Nanobody Variants Against a RelE/ParE Family Toxin

A phenylalanine, set in a lysine-rich helix beside a beta strand, is the most distinctive residue of this binding site. The target is a bacterial RelE/ParE family toxin from a type II toxin-antitoxin system, and the binder is a nanobody. All structures and outcomes here are computed predictions, untested by experiment.

Target sequence: MSYKIVTSANFKRKAKPLIKKYPSIKSELAVLGKEIAENPTQGTSLGQNCYKIRLAIRSKSTGKSGGARVITYVVTADEQVVLLTIYDKKNKANPESGELDQLLNDL

Starting nanobody: QLQLVESGGGLVQAGGSMRLSCAASGSISDYWVGWHRQAPGKQRELVAAIEFGLPNYDDSVKGRFTISRDNTKNTVYLQMNSLKVEDTAVYYCARGRLLARNYDYWGQGTQVTVSS

The predicted pose of the binder on its target:
């Protein structure tokens, strides 16, 4: 049974500038979406049914330090995974204190 | 008022292919757009939806159907391959927010009939 993948308003807001800067993110997200649909709990658990997942950025010139993180929220009762936010790995390793609560409350 | 207009339905033999189109009269870029179907005597069910380039499929059509979007035409497509008799239904285009289960607009529907 495949989970449905949906996006939050915050995810769309954060993703648009990253996709403009790194166009390959759009295709990498499509691939990731298929993987999450079959394995909704993949990535590093952050608690609260949220996970941190790596996303490659093939259009980054360095490649080695390139990458983004996608934060997911698994809604088991609805068989949905909500993409909560995306950020460049260079700028932070994990969501900030209280950010997870804020992202979930804004849903 | 947004209008959604389906086209491309008709009669096809089992094993065949068909492409449905849904033209929107306005922007759909910040919403999901998807296809539902209703067979005689059954409830309307989600077939496929796409938001932000992320497709979702019902298990019964996965691997056979492909949803896509043409941003320049505000049009969403459903490519249906390896059609089966049980795919016979009226197919409806809809716009909404899948997370909120809030469907703002529906099309009039297009009949797809798969003969054995």
């Amino acid at each position: 049974m495949s989970y449905k993948i949906v996006t939050s308003a915050n995810f769309k807001r954060k993703a648009k500038p990253l996709i403009k800067k790194y166009p390959s993110i759009k295709s990498e997200l499509a691939v990731l979406g298929k993987e999450i649909a079959e394995n909704p709990t993949q990535g590093t658990s952050l608690g609260q049914n949220c996970y941190k997942i790596r996303l490659a950025i093939r259009s980054k010139s360095t490649g080695k330090s390139g990458g983004a993180r996608v934060i997911t929220y698994v809604v088991t009762a609805d068989e949905q995974v909500v993409l909560l936010t995306i950020y460049d790995k260079k700028n932070k390793a994990n969501p900030e204190s209280g950010e997870l609560d804020q992202l979930l409350n804004d849903l | 008022q947004l209008q959604l207009v389906e086209s491309g339905g008709g009669l096809v033999q089992a094993g065949g292919s068909m492409r449905l189109s849904c033209a929107a009269s306005g922007s759909i870029s910040d919403y999901w757009v998807g296809w539902h179907r209703q067979a005689p005597g059954k409830q309307r069910e989600l077939v496929a939806a796409i938001e932000f380039g992320l497709p979702n499929y019902d298990d019964s059509v996965k691997g056979r159907f492909t949803i896509s979007r043409d941003n320049t035409k505000n049009t969403v497509y459903l490519q249906m391959n390896s059609l089966k008799v049980e795919d016979t239904a009226v197919y409806y285009c809809a716009r909404g927010r899948l997370l909120a289960r809030n469907y703002d607009y529906w099309g009039q529907g297009t009949q797809v009939t798969v003969s054995s």

Numbering runs sequentially along each chain and follows no antibody scheme. Every swap is in the nanobody, and each candidate is built on and compared with the baseline, the best design so far.

1. What happens with Asn56 to Tyr in CDR2, plus Arg97 to Asn and Leu99 to Phe in CDR3? Asn56 hydrogen-bonds to the backbone of target Ile5, Arg97 has no steady partner, and Leu99 rests on target Val6 and Val82. Prediction: The candidate scores below the baseline, with no reliable placement on the target. A rigid ring may fit the two valines less well than leucine, but any of the swaps could be responsible.

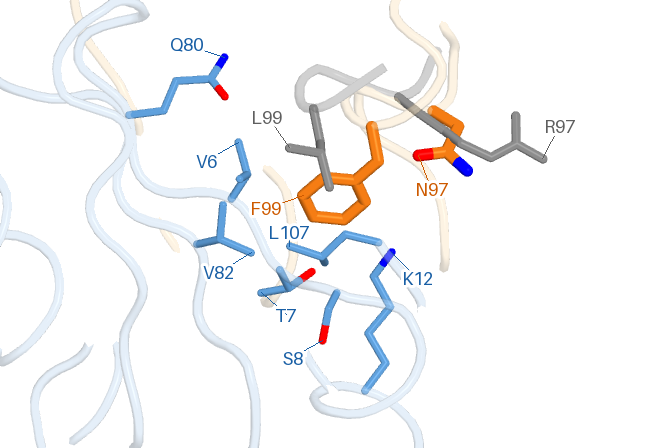
Leu99 to Phe and Arg97 to Asn, overlaid on the baseline pose near target Val6, Val82 and Leu107, with old side chains gray, new ones orange and target residues blue. Only one of the repeated predictions is pictured each time, with dashes for its possible hydrogen bonds; the text counts only contacts that most of the models share.

2. Do Asn56 to Asp, Leu98 to His and Leu99 to Ser suit the target's strands? Asn56 lies against target Lys4 and Ile5, while the leucines together cover target Lys4, Val6 and Val82. Prediction: These swaps are predicted to diminish binding, and the pose is uncertain. Polar side chains probably make poor covers for the nonpolar valines.

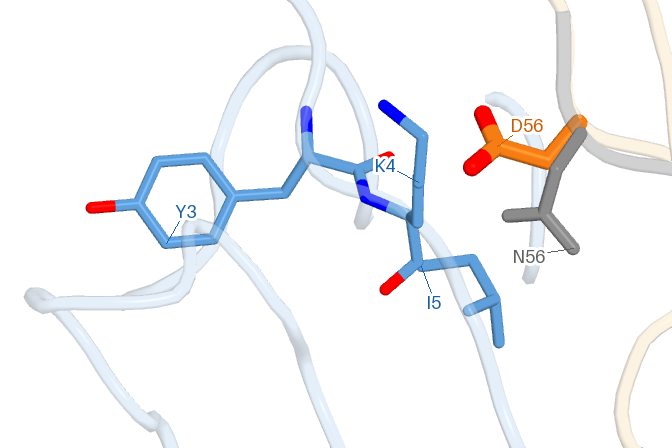
Asn56 to Asp, overlaid on the baseline pose beside target Tyr3, Lys4 and Ile5.

3. What about Asp30 to Ile in CDR1, with Phe52 to Gln and Asn56 to Phe in CDR2? Asp30 forms a salt bridge with target Lys16, Phe52 nestles among target Phe11, Lys12, Ala15, Lys16 and Ile19, and Asn56 bonds to the strand. Prediction: Modelled affinity is lower, and no dependable pose emerges. Giving up a charge pair, a ring against the helix and a hydrogen bond could each contribute.

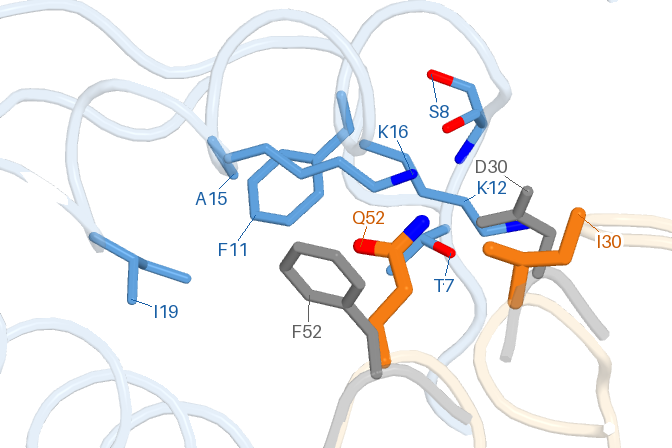
Phe52 to Gln and Asp30 to Ile, overlaid on the baseline pose near target Phe11, Lys16 and Ile19.

4. How do two modest changes, Phe52 to Tyr and Asn56 to Asp, fare? Phe52 meets the helix around target Phe11, and Asn56 bonds to the backbone of target Ile5. Prediction: The pair is inferior by the score, with its placement unresolved. The added hydroxyl may be awkward to bury, and aspartate cannot donate a hydrogen bond as asparagine can.

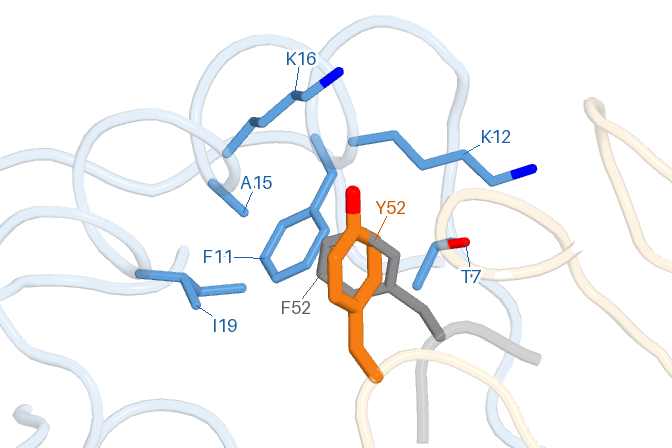
Phe52 to Tyr among target Phe11, Lys12, Ala15 and Ile19.

5. What follows from Glu51 to Asp, Leu54 to Tyr and Asn56 to Tyr, all in CDR2? Glu51 hydrogen-bonds to target Thr7 and pairs with target Lys12, Leu54 touches target Leu29, and Asn56 meets target Lys4 and Ile5. Prediction: The swaps are predicted to boost binding greatly, and this becomes the baseline. Asp51 keeps the hydrogen bonds and salt bridge, while Tyr56 retains only target Lys4. Tyr54 spreads across target Ile5, Thr7, Leu29, Gly33 and Leu83 and bonds to the Leu29 backbone. Filling this largely nonpolar hollow plausibly helps, though the shorter acid may matter too.

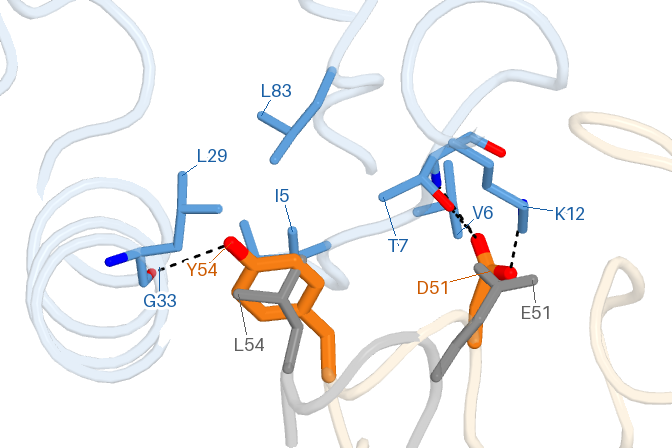
Leu54 to Tyr and Glu51 to Asp with target Ile5, Thr7, Lys12, Leu29 and Leu83.

6. Where do Trp32 to Ile, Tyr54 to Phe and Tyr56 to Ser lead? Trp32, in CDR1, leans on target Val6, Tyr54 occupies the hollow by target Leu29, and Tyr56 touches target Lys4. Prediction: This candidate scores above the baseline and replaces it. Ile32 still covers target Val6, Phe54 gives up the backbone bond but reaches target Phe11, and Ser56 restores the bond to target Ile5. Framework Lys62 also regains target Ser2 and Glu38, its partners in the starting design. Smaller side chains may let the nanobody sit closer to the strand.

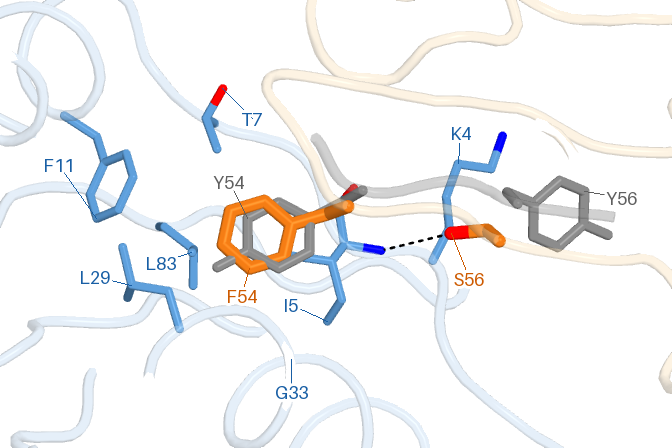
Tyr54 to Phe and Tyr56 to Ser with target Lys4, Ile5, Phe11 and Leu29.

7. What is the effect of Ser29 to Asp, Phe54 to Pro and Ser56 to Thr? Ser29, in CDR1, grazes target Lys12, Phe54 fills the hollow, and Ser56 bonds to target Ile5. Prediction: Computed affinity is far lower, and the nanobody finds no clear position. Proline is a likely culprit, since it removes the aromatic ring and constrains the loop's backbone.

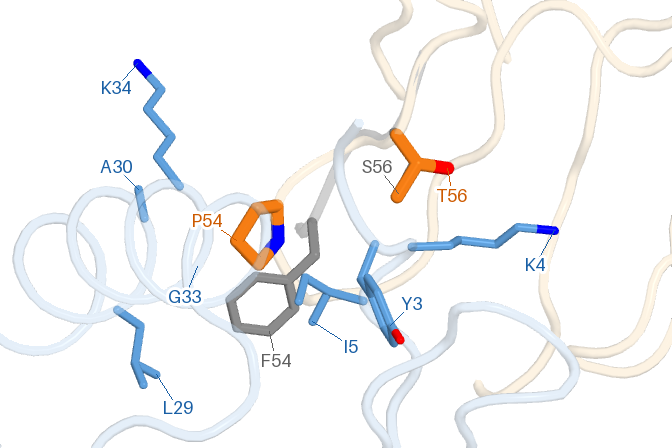
Phe54 to Pro and Ser56 to Thr, overlaid on the baseline pose near target Lys4, Ile5 and Leu29.

8. How does the complex respond to Asp51 to His and Leu99 to Val? Asp51 engages target Val6, Thr7 and Lys12, while the Leu99 backbone bonds to target Gln80. Prediction: The swaps are predicted to destabilize the complex severely, leaving no trustworthy contacts to inspect. Histidine, bulkier and mostly neutral, probably cannot replace a carboxylate that serves both threonine and lysine.

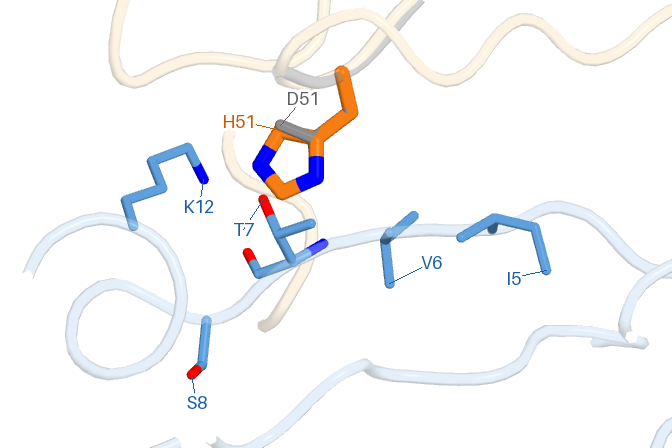
Asp51 to His, overlaid on the baseline pose beside target Val6, Thr7 and Lys12.

9. And Asp30 to Phe, Asp51 to Pro and Leu99 to Phe? The acids pair with target Lys16 and Lys12 respectively, and Leu99 bonds to target Gln80. Prediction: The candidate scores far below the baseline and lacks a settled pose. Both helix lysines lose their acidic partners, which may account for much of the drop.

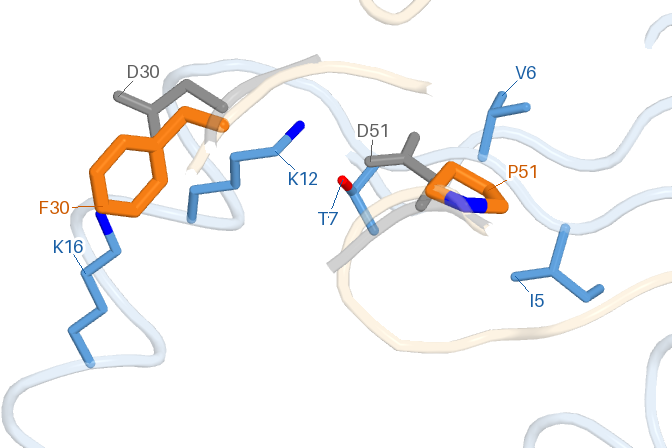
Asp30 to Phe and Asp51 to Pro, overlaid on the baseline pose near target Thr7, Lys12 and Lys16.

10. What if two rings become aliphatic, through Phe52 to Met and Phe54 to Val? Phe52 covers the target helix from Phe11 to Ile19, and Phe54 sits in the neighbouring hollow. Prediction: By the score, this is far inferior. Met52 reaches only target Thr7 and Lys12, and Val54 only target Ile5 and Leu29. New contacts with target Ala30 and Ser2 appear elsewhere but do not compensate. These surfaces seem to need breadth as well as hydrophobicity.

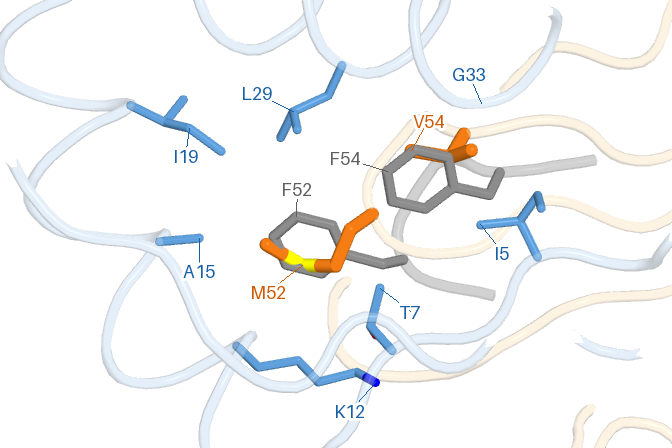
Phe52 to Met and Phe54 to Val with target Ile5, Thr7, Lys12 and Leu29.

11. What comes of Ser56 to Ile and, in CDR3, Ala100 to Tyr? Ser56 touches target Lys4 and bonds to target Ile5, while Ala100 only brushes target Lys4 and Gln80. Prediction: The pair is predicted to stabilize the complex and is carried forward. Ile56 keeps target Lys4 but loses the hydrogen bond, and Tyr100 lies against target Asp78. The nanobody shifts: its Tyr57 backbone bonds to target Lys4, and Phe54 leaves the hollow for target Lys26 and Ala30. The new contacts apparently outweigh those lost, though neither swap can take sole credit.

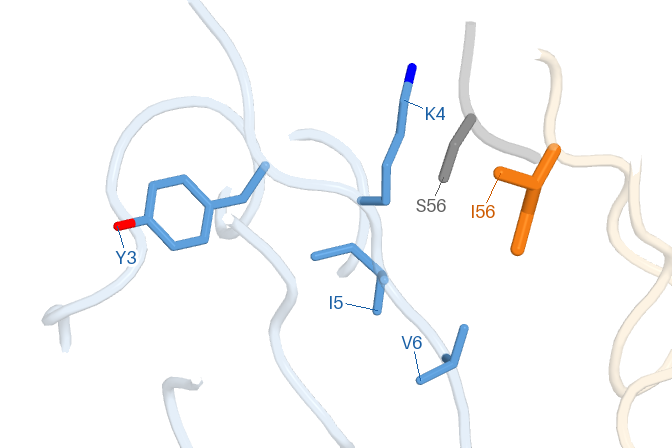
Ser56 to Ile beside target Tyr3, Lys4, Ile5 and Val6.

12. How do Phe54 to Leu and Leu98 to Val perform in this pose? Phe54 rests on target Lys26 and Ala30, and Leu98 skims target Gln80, Val82 and Leu107. Prediction: Expected affinity is much lower. Val98 skims the same residues, but Leu54 has no lasting partner, and the Tyr57 bond to target Lys4 disappears. That points to the lost ring as the likelier cause.

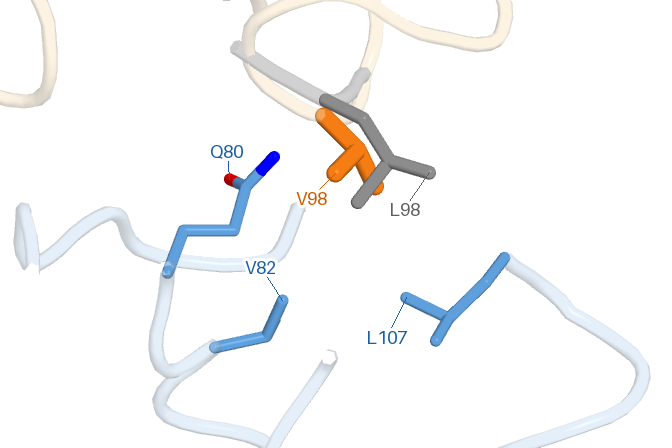
Leu98 to Val near target Gln80, Val82 and Leu107.

13. What do Phe52 to Trp and Asn102 to Asp bring? Phe52 spans target Thr7 and the helix, its backbone bonding to target Lys26, while Asn102 in CDR3 hardly reaches target Leu107. Prediction: They are predicted to diminish binding sharply. Trp52 gains target Leu29 but loses target Thr7, Lys16 and Lys26, and Asp102 holds nothing steadily. Phe54 returns toward the hollow and the Tyr57 bond breaks, suggesting that the larger ring displaces the loop.

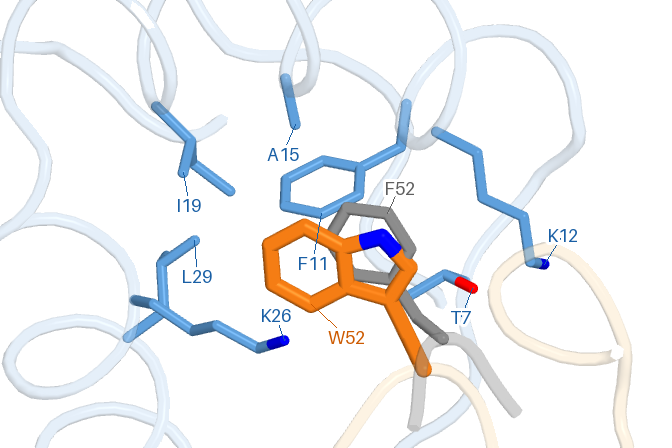
Phe52 to Trp among target Phe11, Ala15, Ile19 and Leu29.

14. Which way do Gly53 to Met and Tyr100 to Ala tip the balance? Gly53, in CDR2, lightly touches target Lys26, and Tyr100 covers target Asp78. Prediction: The candidate scores below the baseline. Met53 settles on target Lys26, Leu29 and Ala30, but Ala100 loses contact. The pose shifts, parting Ile32 from target Val6 and breaking the Tyr57 bond. The methionine's packing seems insufficient to repay these losses.

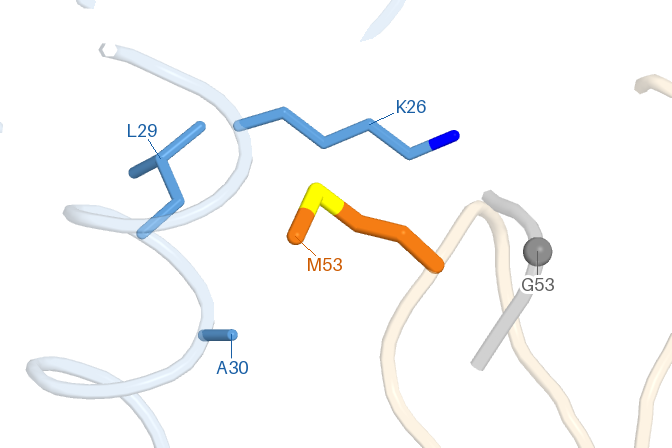
Gly53 to Met beside target Lys26, Leu29 and Ala30.

15. What if Phe54 to Leu accompanies Tyr100 to Ala? Phe54 contacts target Lys26 and Ala30, and Tyr100 meets target Asp78. Prediction: This combination is predicted to destabilize the complex greatly. Leu54 again finds no steady partner, Ala100 merely grazes target Asp78 and Gln80, and the nanobody's backbone bonds to target Lys4 and Gln80 vanish. The two rings may help brace their loops against the target.

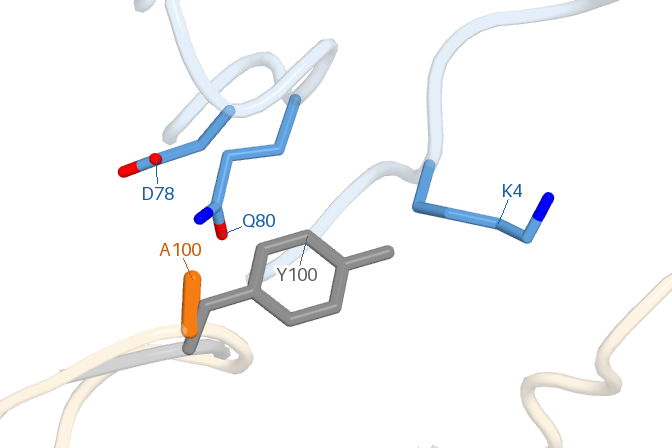
Tyr100 to Ala near target Lys4, Asp78 and Gln80.

16. How do Phe52 to Asp, Arg97 to Val and Tyr100 to Asn compare with the baseline? Phe52 lies along the lysine-rich helix, Arg97 just reaches target Asp106 and Leu107, and Tyr100 touches target Asp78. Prediction: Modelled affinity is far lower, with no convincing pose. Despite the nearby lysines, an acid probably suits the nonpolar patch of target Phe11, Ala15 and Ile19 poorly, and the other swaps may add to the cost.

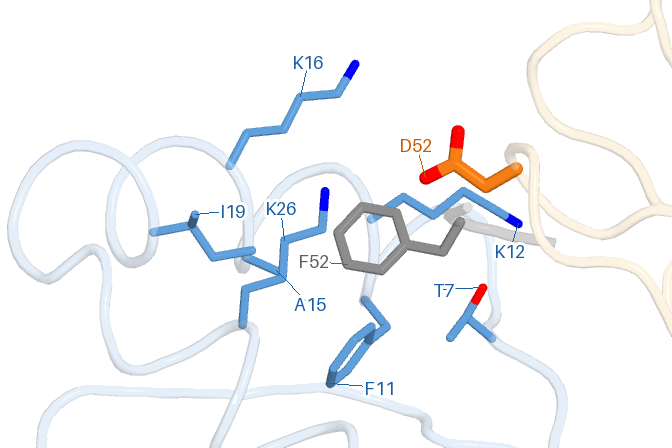
Phe52 to Asp among target Phe11, Lys12, Ala15, Lys16 and Ile19.

17. What results from Ile56 to Phe and Leu98 to Val? Ile56 presses on target Lys4, while Leu98 has glancing contact with target Gln80, Val82 and Leu107. Prediction: The candidate is far inferior by the score. Phe56 still meets target Lys4, but Val98 has no steady contact and the nanobody moves. Phe54 re-enters the hollow, while Ile32 and Asp51 lose target Val6 and Phe52 loses target Lys16. The ring may disturb this particular pose, yet tyrosine occupies the same position in candidate 5, so size alone is no explanation.

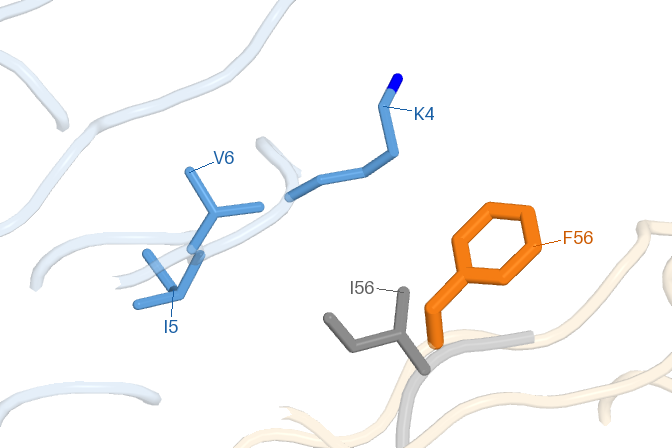
Ile56 to Phe beside target Lys4, Ile5 and Val6.

The best design overall is candidate 11, whose predicted affinity is far higher than the start's. Relative to the start, it carries Trp32 to Ile, Glu51 to Asp, Leu54 to Phe, Asn56 to Ile and Ala100 to Tyr.

Final nanobody: QLQLVESGGGLVQAGGSMRLSCAASGSISDYIVGWHRQAPGKQRELVAAIDFGFPIYDDSVKGRFTISRDNTKNTVYLQMNSLKVEDTAVYYCARGRLLYRNYDYWGQGTQVTVSS

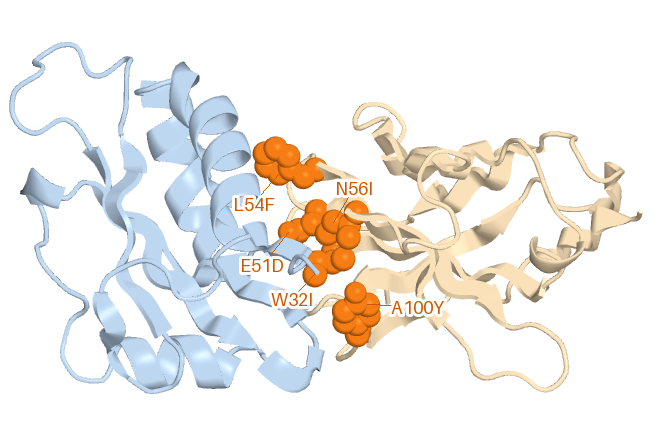
The whole final complex, with the target pale blue, the nanobody pale orange and side chains that differ from the start as orange spheres.

So what does this target want from a binder? Swaps always come in groups here, so each preference is an inference. The predictions favor an interface centred on CDR2: a short acid at 51 for target Thr7 and Lys12, phenylalanine at 52 against the helix around target Phe11, and an aromatic ring at 54. Position 56 accepts several kinds of side chain beside target Lys4, with isoleucine in the best design.

Around that core, the favored design pairs Asp30 with target Lys16, covers target Val6 with the nonpolar Ile32 and Leu99, and sets Tyr100 and Arg101 against target Asp78. The predictions argue against removing the acids at 30 and 51, replacing Phe52 even with another aromatic, putting an aliphatic residue at 54, using aspartate or phenylalanine at 56, or shrinking the side chains at 98 to 100.